The target was Gin, the inhibitor of sigma-G from Eubacteriales, possibly represented by a single domain.

Target sequence: MSNNKDWRLQKNVEYLKSVDLNPTDGEEIVNNAPHLKQCIFCLDKVMNSPYQRWFVTIDCACCICENCYSDFNEIFEWKTLDGWDIEWKN

Starting minibinder sequence: SRVRRVKDELLRVRNRIVSRYREYEVVLEEDVAELKRLLDEYQGLGVNDSIARAMERLYKKAEANVNQ

Predicted starting complex, target first:
Amino acid sequence: MSNNKDWRLQKNVEYLKSVDLNPTDGEEIVNNAPHLKQCIFCLDKVMNSPYQRWFVTIDCACCICENCYSDFNEIFEWKTLDGWDIEWKN
Amino acid sequence: SRVRRVKDELLRVRNRIVSRYREYEVVLEEDVAELKRLLDEYQGLGVNDSIARAMERLYKKAEANVNQ
């Protein structure tokens, strides 16, 4: 399932397989979910990238930065609640 | 509970819309109407959480892509 060489995956993250994610930004997290301080994978701090895209689990238990979302989305088979990752024609 | 049931129905309709669009690039008007009905019911129960906001964003995209 995961790339075992990647240090970001050397932790218990199997529970994140196929979960739904809500796309947001770091400013929204700082203001409305301040307990989420770091990406669960790379530990990069939300405050370091407040204007970037972030992804939050539905239960608001963890957040994922844009880089780790891009790197791991196919492995984890994540679904965005609003279809953000879909190339809509209109 | 009623909130839980409506939330589960919202997510089922969301999955159907997204799956159909990914596979066929088609959005059915009936699915969009069902999503809207459920979203109105969910918000009518007083719930305006992050799920409700995500479903509003999905509704707008899906509606704009309805195939006749």
């Amino acid at each position: 399932m995961s790339n075992n060489k990647d240090w970001r995956l050397q932790k218990n993250v199997e529970y994140l397989k196929s979960v739904d994610l809500n796309p947001t930004d770091g400013e929204e997290i700082v203001n409305n979910a301040p307990h989420l301080k770091q990406c669960i994978f790379c530990l990069d701090k939300v405050m370091n990238s407040p204007y970037q895209r972030w992804f939050v689990t539905i239960d608001c238990a963890c957040c994922i930065c844009e880089n780790c979302y891009s790197d791991f989305n196919e492995i984890f088979e994540w679904k965005t609640l609003d279809g953000w990752d879909i190339e809509w024609k209109n | 509970s009623r909130v839980r049931r409506v939330k589960d129905e919202l997510l089922r309709v969301r999955n159907r819309i997204v799956s159909r669009y990914r596979e066929y690039e088609v959005v059915l008007e009936e699915d969009v109407a069902e999503l809207k009905r459920l979203l109105d019911e969910y918000q009518g129960l007083g719930v305006n959480d992050s799920i409700a906001r995500a479903m509003e964003r999905l509704y707008k995209k899906a509606e704009a892509n309805v195939n006749q």

All structures and outcomes here were computed by a predictive model, and none was measured in an assay.

## Variant 1: L11Y

L11Y put a tyrosine in the binder's first helix, where Leu11 only grazed the target's Leu81. Predicted binding was much weaker than for the starting design, which remained the reference, the best design so far. The model could not place the variant on the target with confidence. A long, rigid ring may have been hard to accommodate in the space that suited leucine.

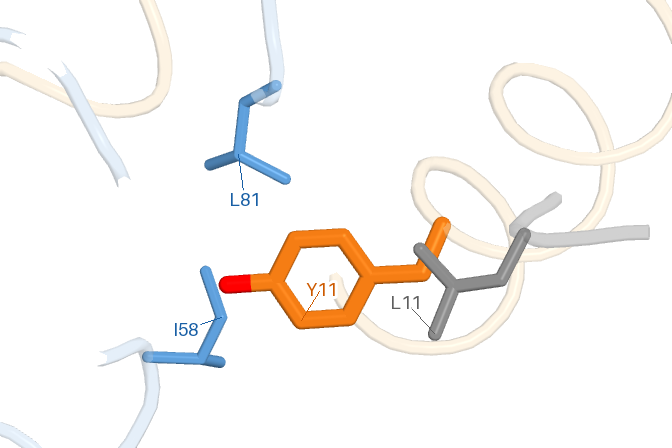
L11Y near the target's Ile58 and Leu81, with the old side chain in gray, the new one in orange and target residues in blue. The close-ups each come from a single predicted structure, whose polar contacts are dashed; a bond that most other predictions lack is treated as absent in the text.

## Variant 2: L28S

L28S replaced a binder loop leucine that had no consistent contact with the target. The predicted binding came out stronger, and this variant became the reference. Ser28 made no lasting contact either, so the interface did not explain the gain. A small polar residue may simply have suited the loop better than a hydrophobic one.

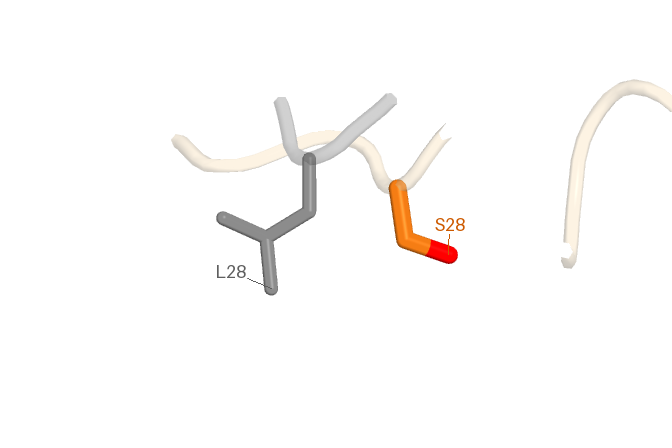
L28S, with no target residue near enough to be drawn.

## Variant 3: Y21W

Y21W enlarged a ring in the first helix. Tyr21 lay against the target's Ile86 and Trp88 and formed a hydrogen bond to the backbone of its Lys89. With tryptophan, predicted binding was far weaker, and no reliable complex emerged. The indole is wider than tyrosine's ring and has no hydroxyl at its tip, so it probably could not reproduce both the packing and the hydrogen bond.

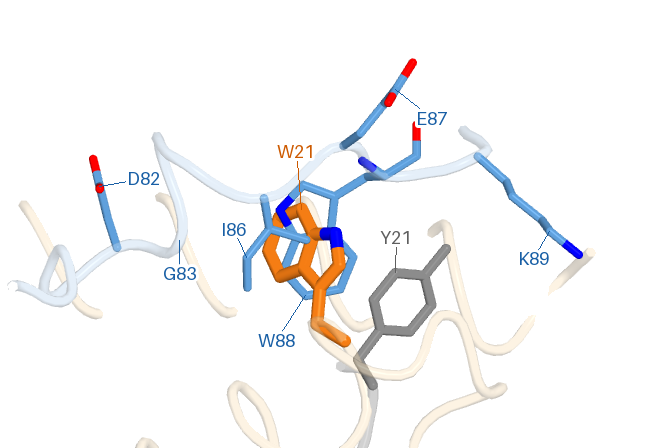
Y21W laid onto the earlier design's pose, among the target's Asp82, Gly83, Ile86, Glu87, Trp88 and Lys89.

## Variant 4: L11Y with Ser28

L11Y was made again, now on the reference carrying Ser28, where Leu11 still only brushed the target's Leu81. The result was much weaker predicted binding.

Tyr11 did pack against Leu81, but the binder's Arg14 lost a salt bridge to the target's Asp20, and its Ser50 and Arg57 lost their hydrogen bonds to the target's Asn22. Arg57 also came close to the target's Arg53, a like charge. The bulky ring seemed to have shifted the binder, buying local packing at the cost of polar contacts elsewhere.

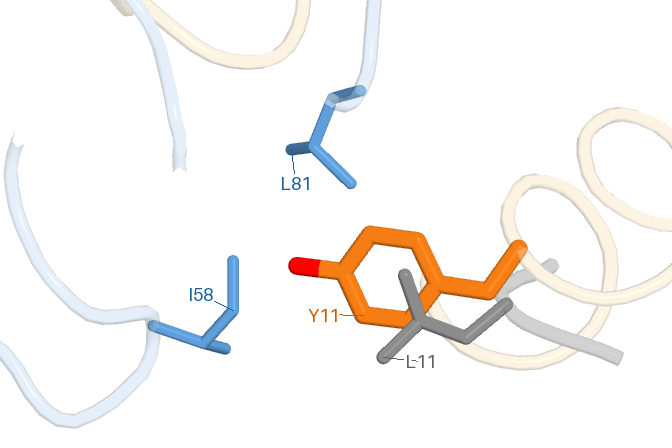
L11Y beside the target's Ile58 and Leu81.

## Variant 5: I17H

I17H changed a first-helix isoleucine that lightly touched the target's Trp88. Predicted binding fell far below that of the reference, and the binder's position became uncertain. So light a contact explained little of this. Ile17 may have helped hold the binder's helices together, a role for which a flat, polar imidazole would be poorly suited.

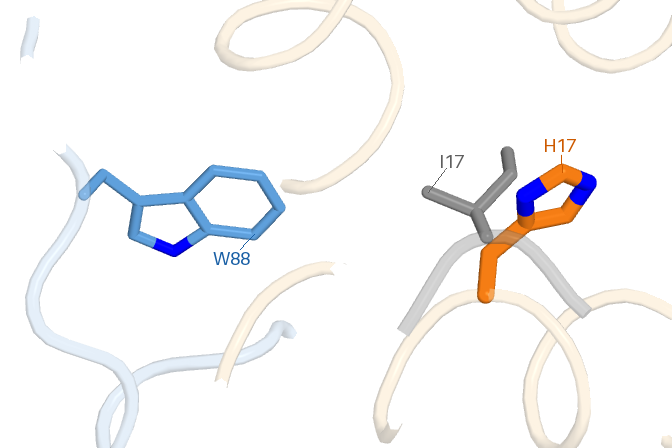
I17H superimposed on the earlier design's pose, next to the target's Trp88.

## Variant 6: A54M+A64E

A54M+A64E altered two alanines in the binder's third helix. Ala54 rested against the target's Leu81, while the backbone of Ala64 was hydrogen-bonded to the target's Asn90. Together the mutations made predicted binding much weaker and left no dependable model of the complex. Methionine may have crowded a site where only a methyl group fitted, or glutamate may have been unwelcome near the acidic end of the target chain. Their effects could not be separated.

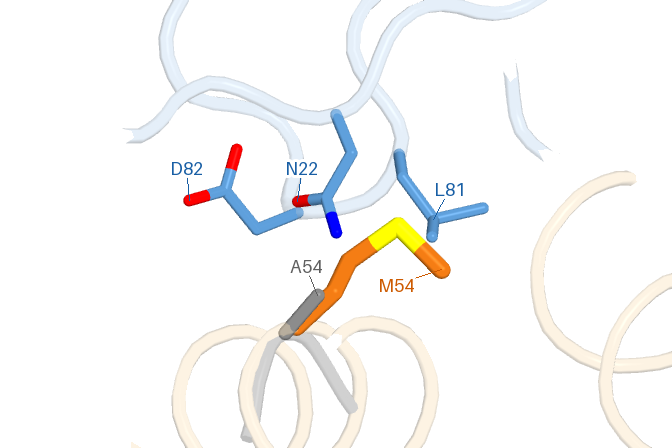
A54M laid onto the earlier design's pose, facing the target's Asn22, Leu81 and Asp82.

## Variant 7: R53Q

R53Q removed a positive charge from the third helix, where the binder's Arg53 formed a salt bridge with the target's Glu28. Binding was predicted to be weaker. Gln53 found no stable partner on the target. Being shorter and neutral, it could not replace arginine's attraction to the carboxylate, which likely accounted for the loss.

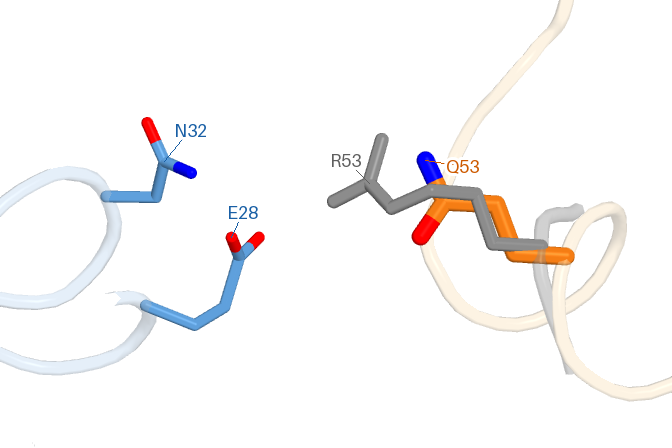
R53Q opposite the target's Glu28 and Asn32.

## Variant 8: A62I

A62I added bulk in the third helix at an alanine that just reached the target's Trp88. This gave far weaker predicted binding. Ile62 packed against Trp88, but the binder's Lys61 no longer did. The binder also lost the packing of Arg22 on the target's Ile86 and the backbone hydrogen bond from Ala64 to the target's Asn90. The branched side chain probably pushed this stretch of the target away from its other partners.

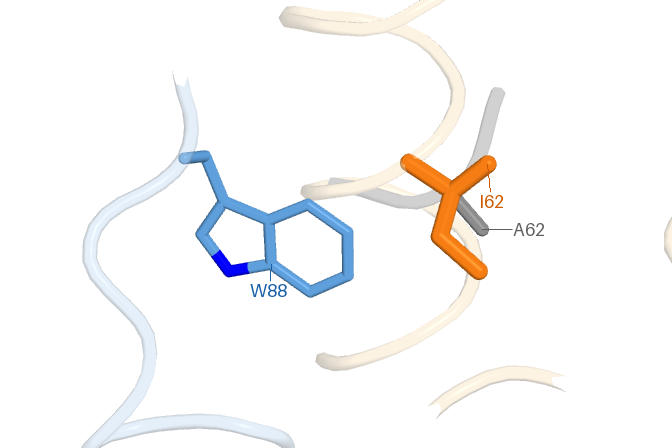
A62I alongside the target's Trp88.

## Variant 9: Y21M

Y21M offered a flexible chain in place of the tyrosine that contacted the target's Ile86, Trp88 and Lys89 backbone. Predicted binding weakened sharply, with no trustworthy placement of the binder. Methionine kept hydrophobic character but had neither a flat ring nor a hydroxyl. As with tryptophan, this suggested that a hydrophobic side chain alone was not enough here.

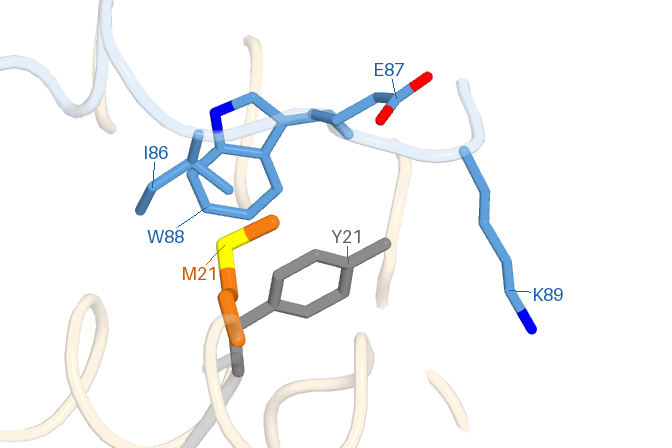
Y21M overlaid on the earlier design's pose, near the target's Ile86, Glu87, Trp88 and Lys89.

## Variant 10: I17F

I17F placed a nonpolar ring at the binder's Ile17, on the fringe of the target's Trp88. The variant was predicted to bind much more weakly, and its docking was unresolved. Since phenylalanine and histidine gave the same outcome, polarity was unlikely to be the whole explanation. The position appeared to need isoleucine's branched aliphatic shape, although the target contacts did not show why.

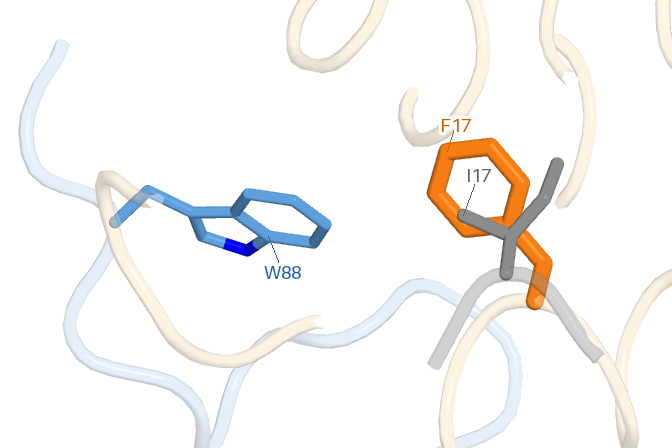
I17F laid onto the earlier design's pose, beside the target's Trp88.

## Variant 11: Y21F+R53A

Y21F+R53A took the hydroxyl from the binder's Tyr21, which hydrogen-bonded to the target's Lys89 backbone, and truncated the arginine paired with the target's Glu28. Predicted binding was far weaker, and the model settled on no convincing arrangement. Phenylalanine could in principle have kept the packing on the target's Ile86 and Trp88, so the loss of polar contacts was a plausible cause. Because R53Q had already been costly by itself, the hydroxyl could not be singled out.

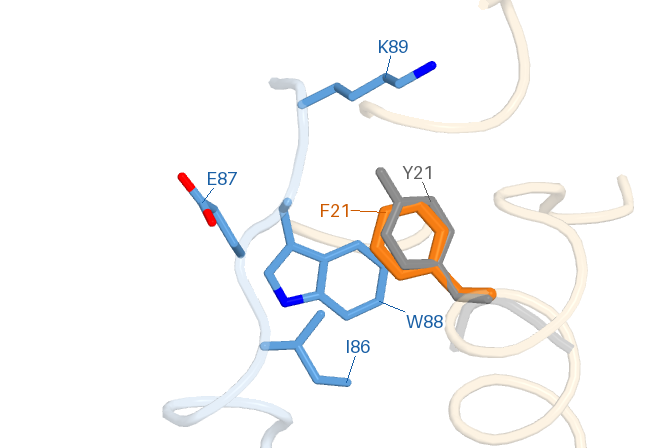
Y21F superimposed on the earlier design's pose, with the target's Ile86, Glu87, Trp88 and Lys89.

## Variant 12: N15H

N15H changed a first-helix asparagine that made glancing contact with the target's Asp20. Weaker predicted binding followed. His15 had no persistent contact with the target. The smaller amide may have suited this polar edge better than a ring, though the lost contact was too faint to establish a cause.

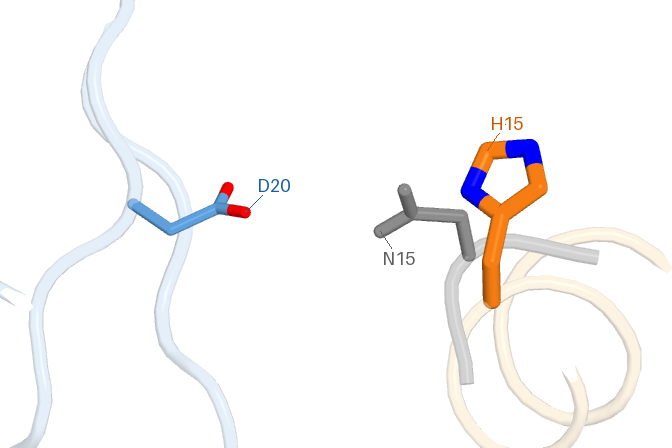
N15H near the target's Asp20.

## Variant 13: V18T

V18T swapped a methyl group for a hydroxyl on a first-helix valine that packed against the target's Ile86. Predicted binding was stronger, and Thr18 joined Ser28 in the reference. Threonine has nearly the shape of valine and kept the Ile86 contact. Its hydroxyl may have suited a partly exposed site, but no new hydrogen bond to the target appeared to explain the gain.

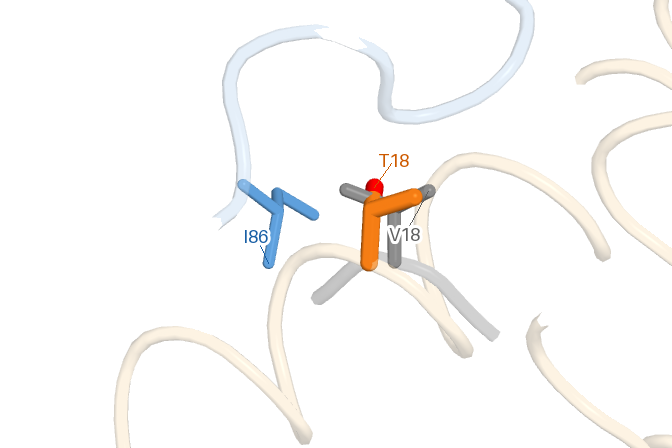
V18T against the target's Ile86.

## Variant 14: Y21V

Y21V put a short, branched residue where the binder's Tyr21 spanned the target's Ile86, Trp88 and Lys89 backbone. The prediction was for much weaker binding, without a well-defined complex. Valine presumably reached too little of this surface and could offer no side-chain hydrogen bond. Like the earlier replacements, it pointed to a need for tyrosine's particular combination of ring and hydroxyl.

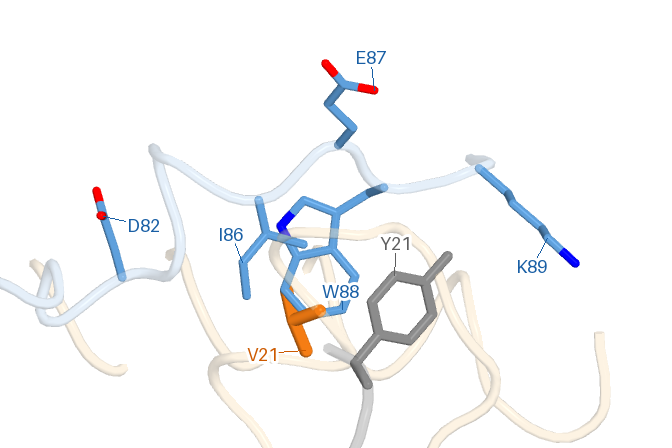
Y21V laid onto the earlier design's pose, facing the target's Asp82, Ile86, Glu87, Trp88 and Lys89.

## Variant 15: V27G

V27G removed the side chain of a binder loop valine that skimmed the target's Trp88. Predicted binding became far weaker, and the model could not dock the variant reliably. The marginal contact hardly accounted for this. Glycine may have loosened the loop, or left a gap in the packing that supported the binder's surface around Trp88.

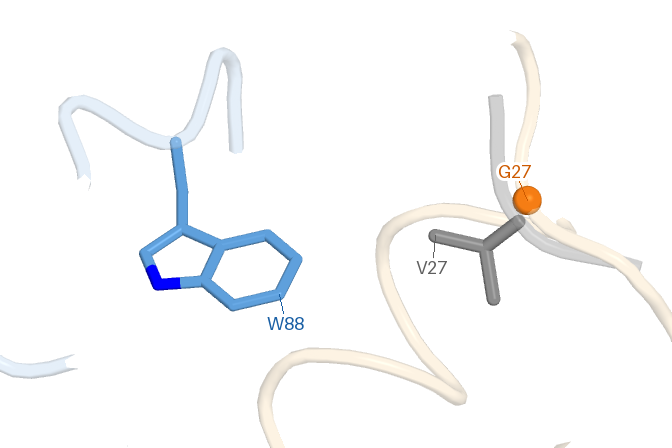
V27G overlaid on the earlier design's pose, near the target's Trp88.

## Variant 16: S50M

S50M lengthened a third-helix residue whose contact with the target was a backbone hydrogen bond to Asn22. The mutation strengthened predicted binding and was carried into the reference.

Met50 kept that bond and added packing against the target's Thr24, Glu28 and Val56. Farther along the helix, the binder's Lys61 gained a salt bridge to the target's Asp82 and a hydrogen bond to its backbone. The flexible side chain apparently covered surface that serine could not reach, and may have helped seat the whole helix.

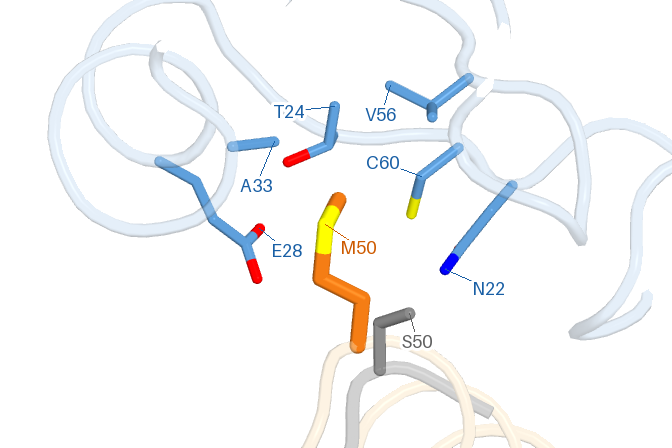
S50M among the target's Asn22, Thr24, Glu28, Ala33, Val56 and Cys60.

## Variant 17: A54G

A54G deleted the methyl group with which the binder's Ala54 pressed on the target's Leu81. Relative to the reference, predicted binding was weaker. Gly54 only grazed the target's Asn22, Leu81 and Asp82, although the binder's Ile51 picked up packing on the target's Ile58. Glycine probably left a small void and made the helix less stable. With the earlier methionine-containing variant, this was consistent with an alanine-sized site.

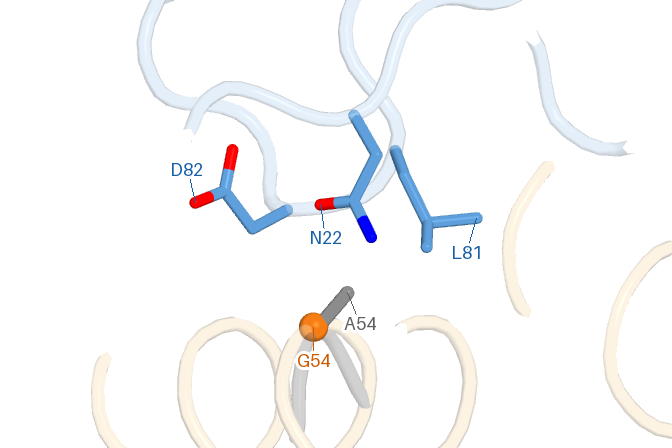
A54G opposite the target's Asn22, Leu81 and Asp82.

## Variant 18: K7L+M55F

K7L+M55F changed the first-helix Lys7, which had no regular target contact, and the third-helix Met55, which packed against the target's Leu81. The pair gave stronger predicted binding, and both mutations entered the reference.

Leu7 lightly touched the target's Ile58, Phe55 kept the packing on Leu81, and the binder's Met50 gained contact with the target's Asn32. In exchange, the binder's Arg14 lost its packing and hydrogen bond with Leu81, and its Arg22 came away from the target's Lys79. Better hydrophobic coverage around Ile58 and Leu81 may have outweighed these losses, but neither mutation could be credited alone.

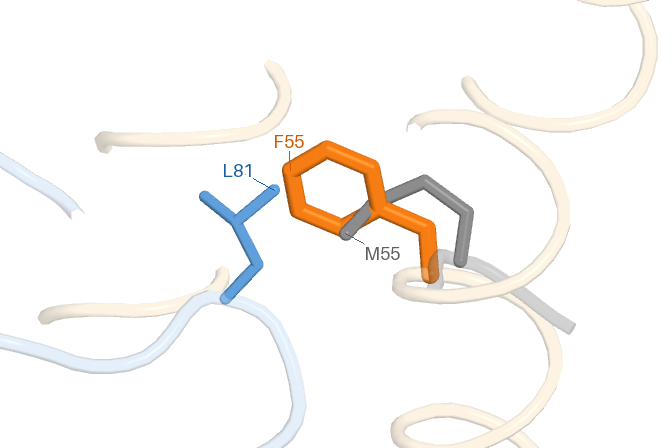
M55F against the target's Leu81.

## Variant 19: Y24H

Y24H replaced a first-helix tyrosine that had no sustained contact with the target. Predicted binding was essentially unchanged, and the reference kept Tyr24. His24 also stayed clear of the target, which probably explained why either ring was tolerated.

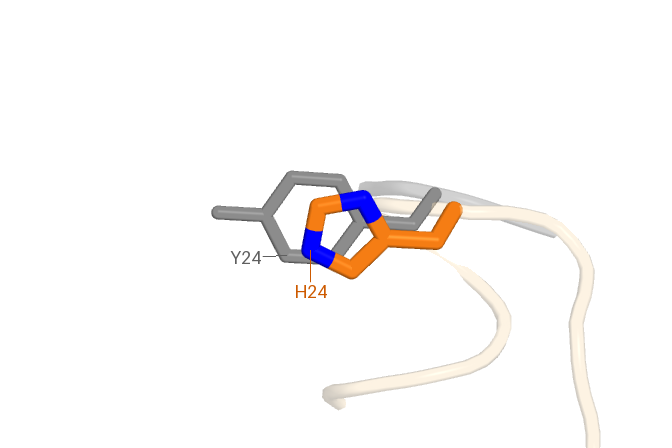
Y24H, with no target residue close enough to be shown.

## The resulting design and the target's preferences

The best design was variant 18, carrying K7L+V18T+L28S+S50M+M55F. Its interface was modelled with confidence, and its predicted binding was much stronger than that of the starting design.

Final sequence: SRVRRVLDELLRVRNRITSRYREYEVVSEEDVAELKRLLDEYQGLGVNDMIARAFERLYKKAEANVNQ

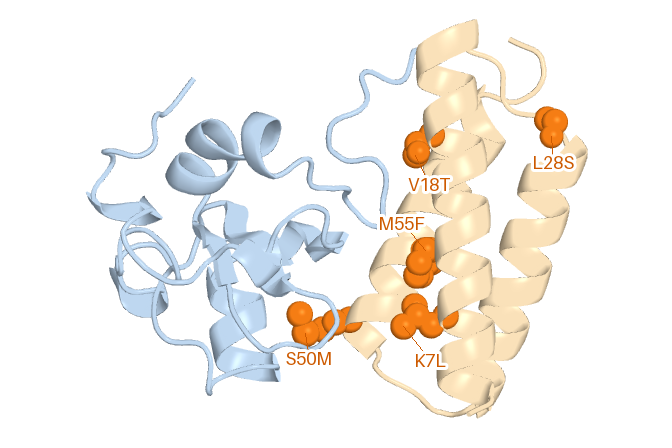
The whole final complex, with the target in pale blue, the binder in pale orange and side chains that differ from the start as orange spheres.

The predictions favored a binder that held the target's segment from Thr80 to Asn90 with its first and third helices. Tyrosine at binder position 21 was preferred to every replacement tried, packing on the target's Ile86 and Trp88 while bonding to its Lys89 backbone. Thr18 supported the Ile86 contact, and Leu58, Lys61 and Asn65 of the binder lined Trp88. The target's Leu81 was met by nonpolar side chains: Ile51, a small Ala54, and Phe55, which arrived together with Leu7. At position 50, a long, flexible methionine was favored for reaching the target's Glu28 and Asn32.

Complementary charges surrounded this packing. The binder's Arg14 paired with the target's Asp20, Arg22 with Asp85, Glu25 with Lys89, Arg53 with Glu28, and both Arg57 and Lys61 with Asp82. Of these, only Arg53 was mutated, and the predictions favored keeping its charge. Hydrogen bonds to the target's Asn22 and Asn90 secured the two ends of the third helix's contact surface.

The predictions argued against tyrosine at binder position 11, rings at 15 and 17, isoleucine at 62, and glycine at 27 or 54. A light contact did not mean there was room to spare: added bulk was favored where it reached new surface and preserved the surrounding hydrogen bonds, as at position 50, and disfavored where it displaced them.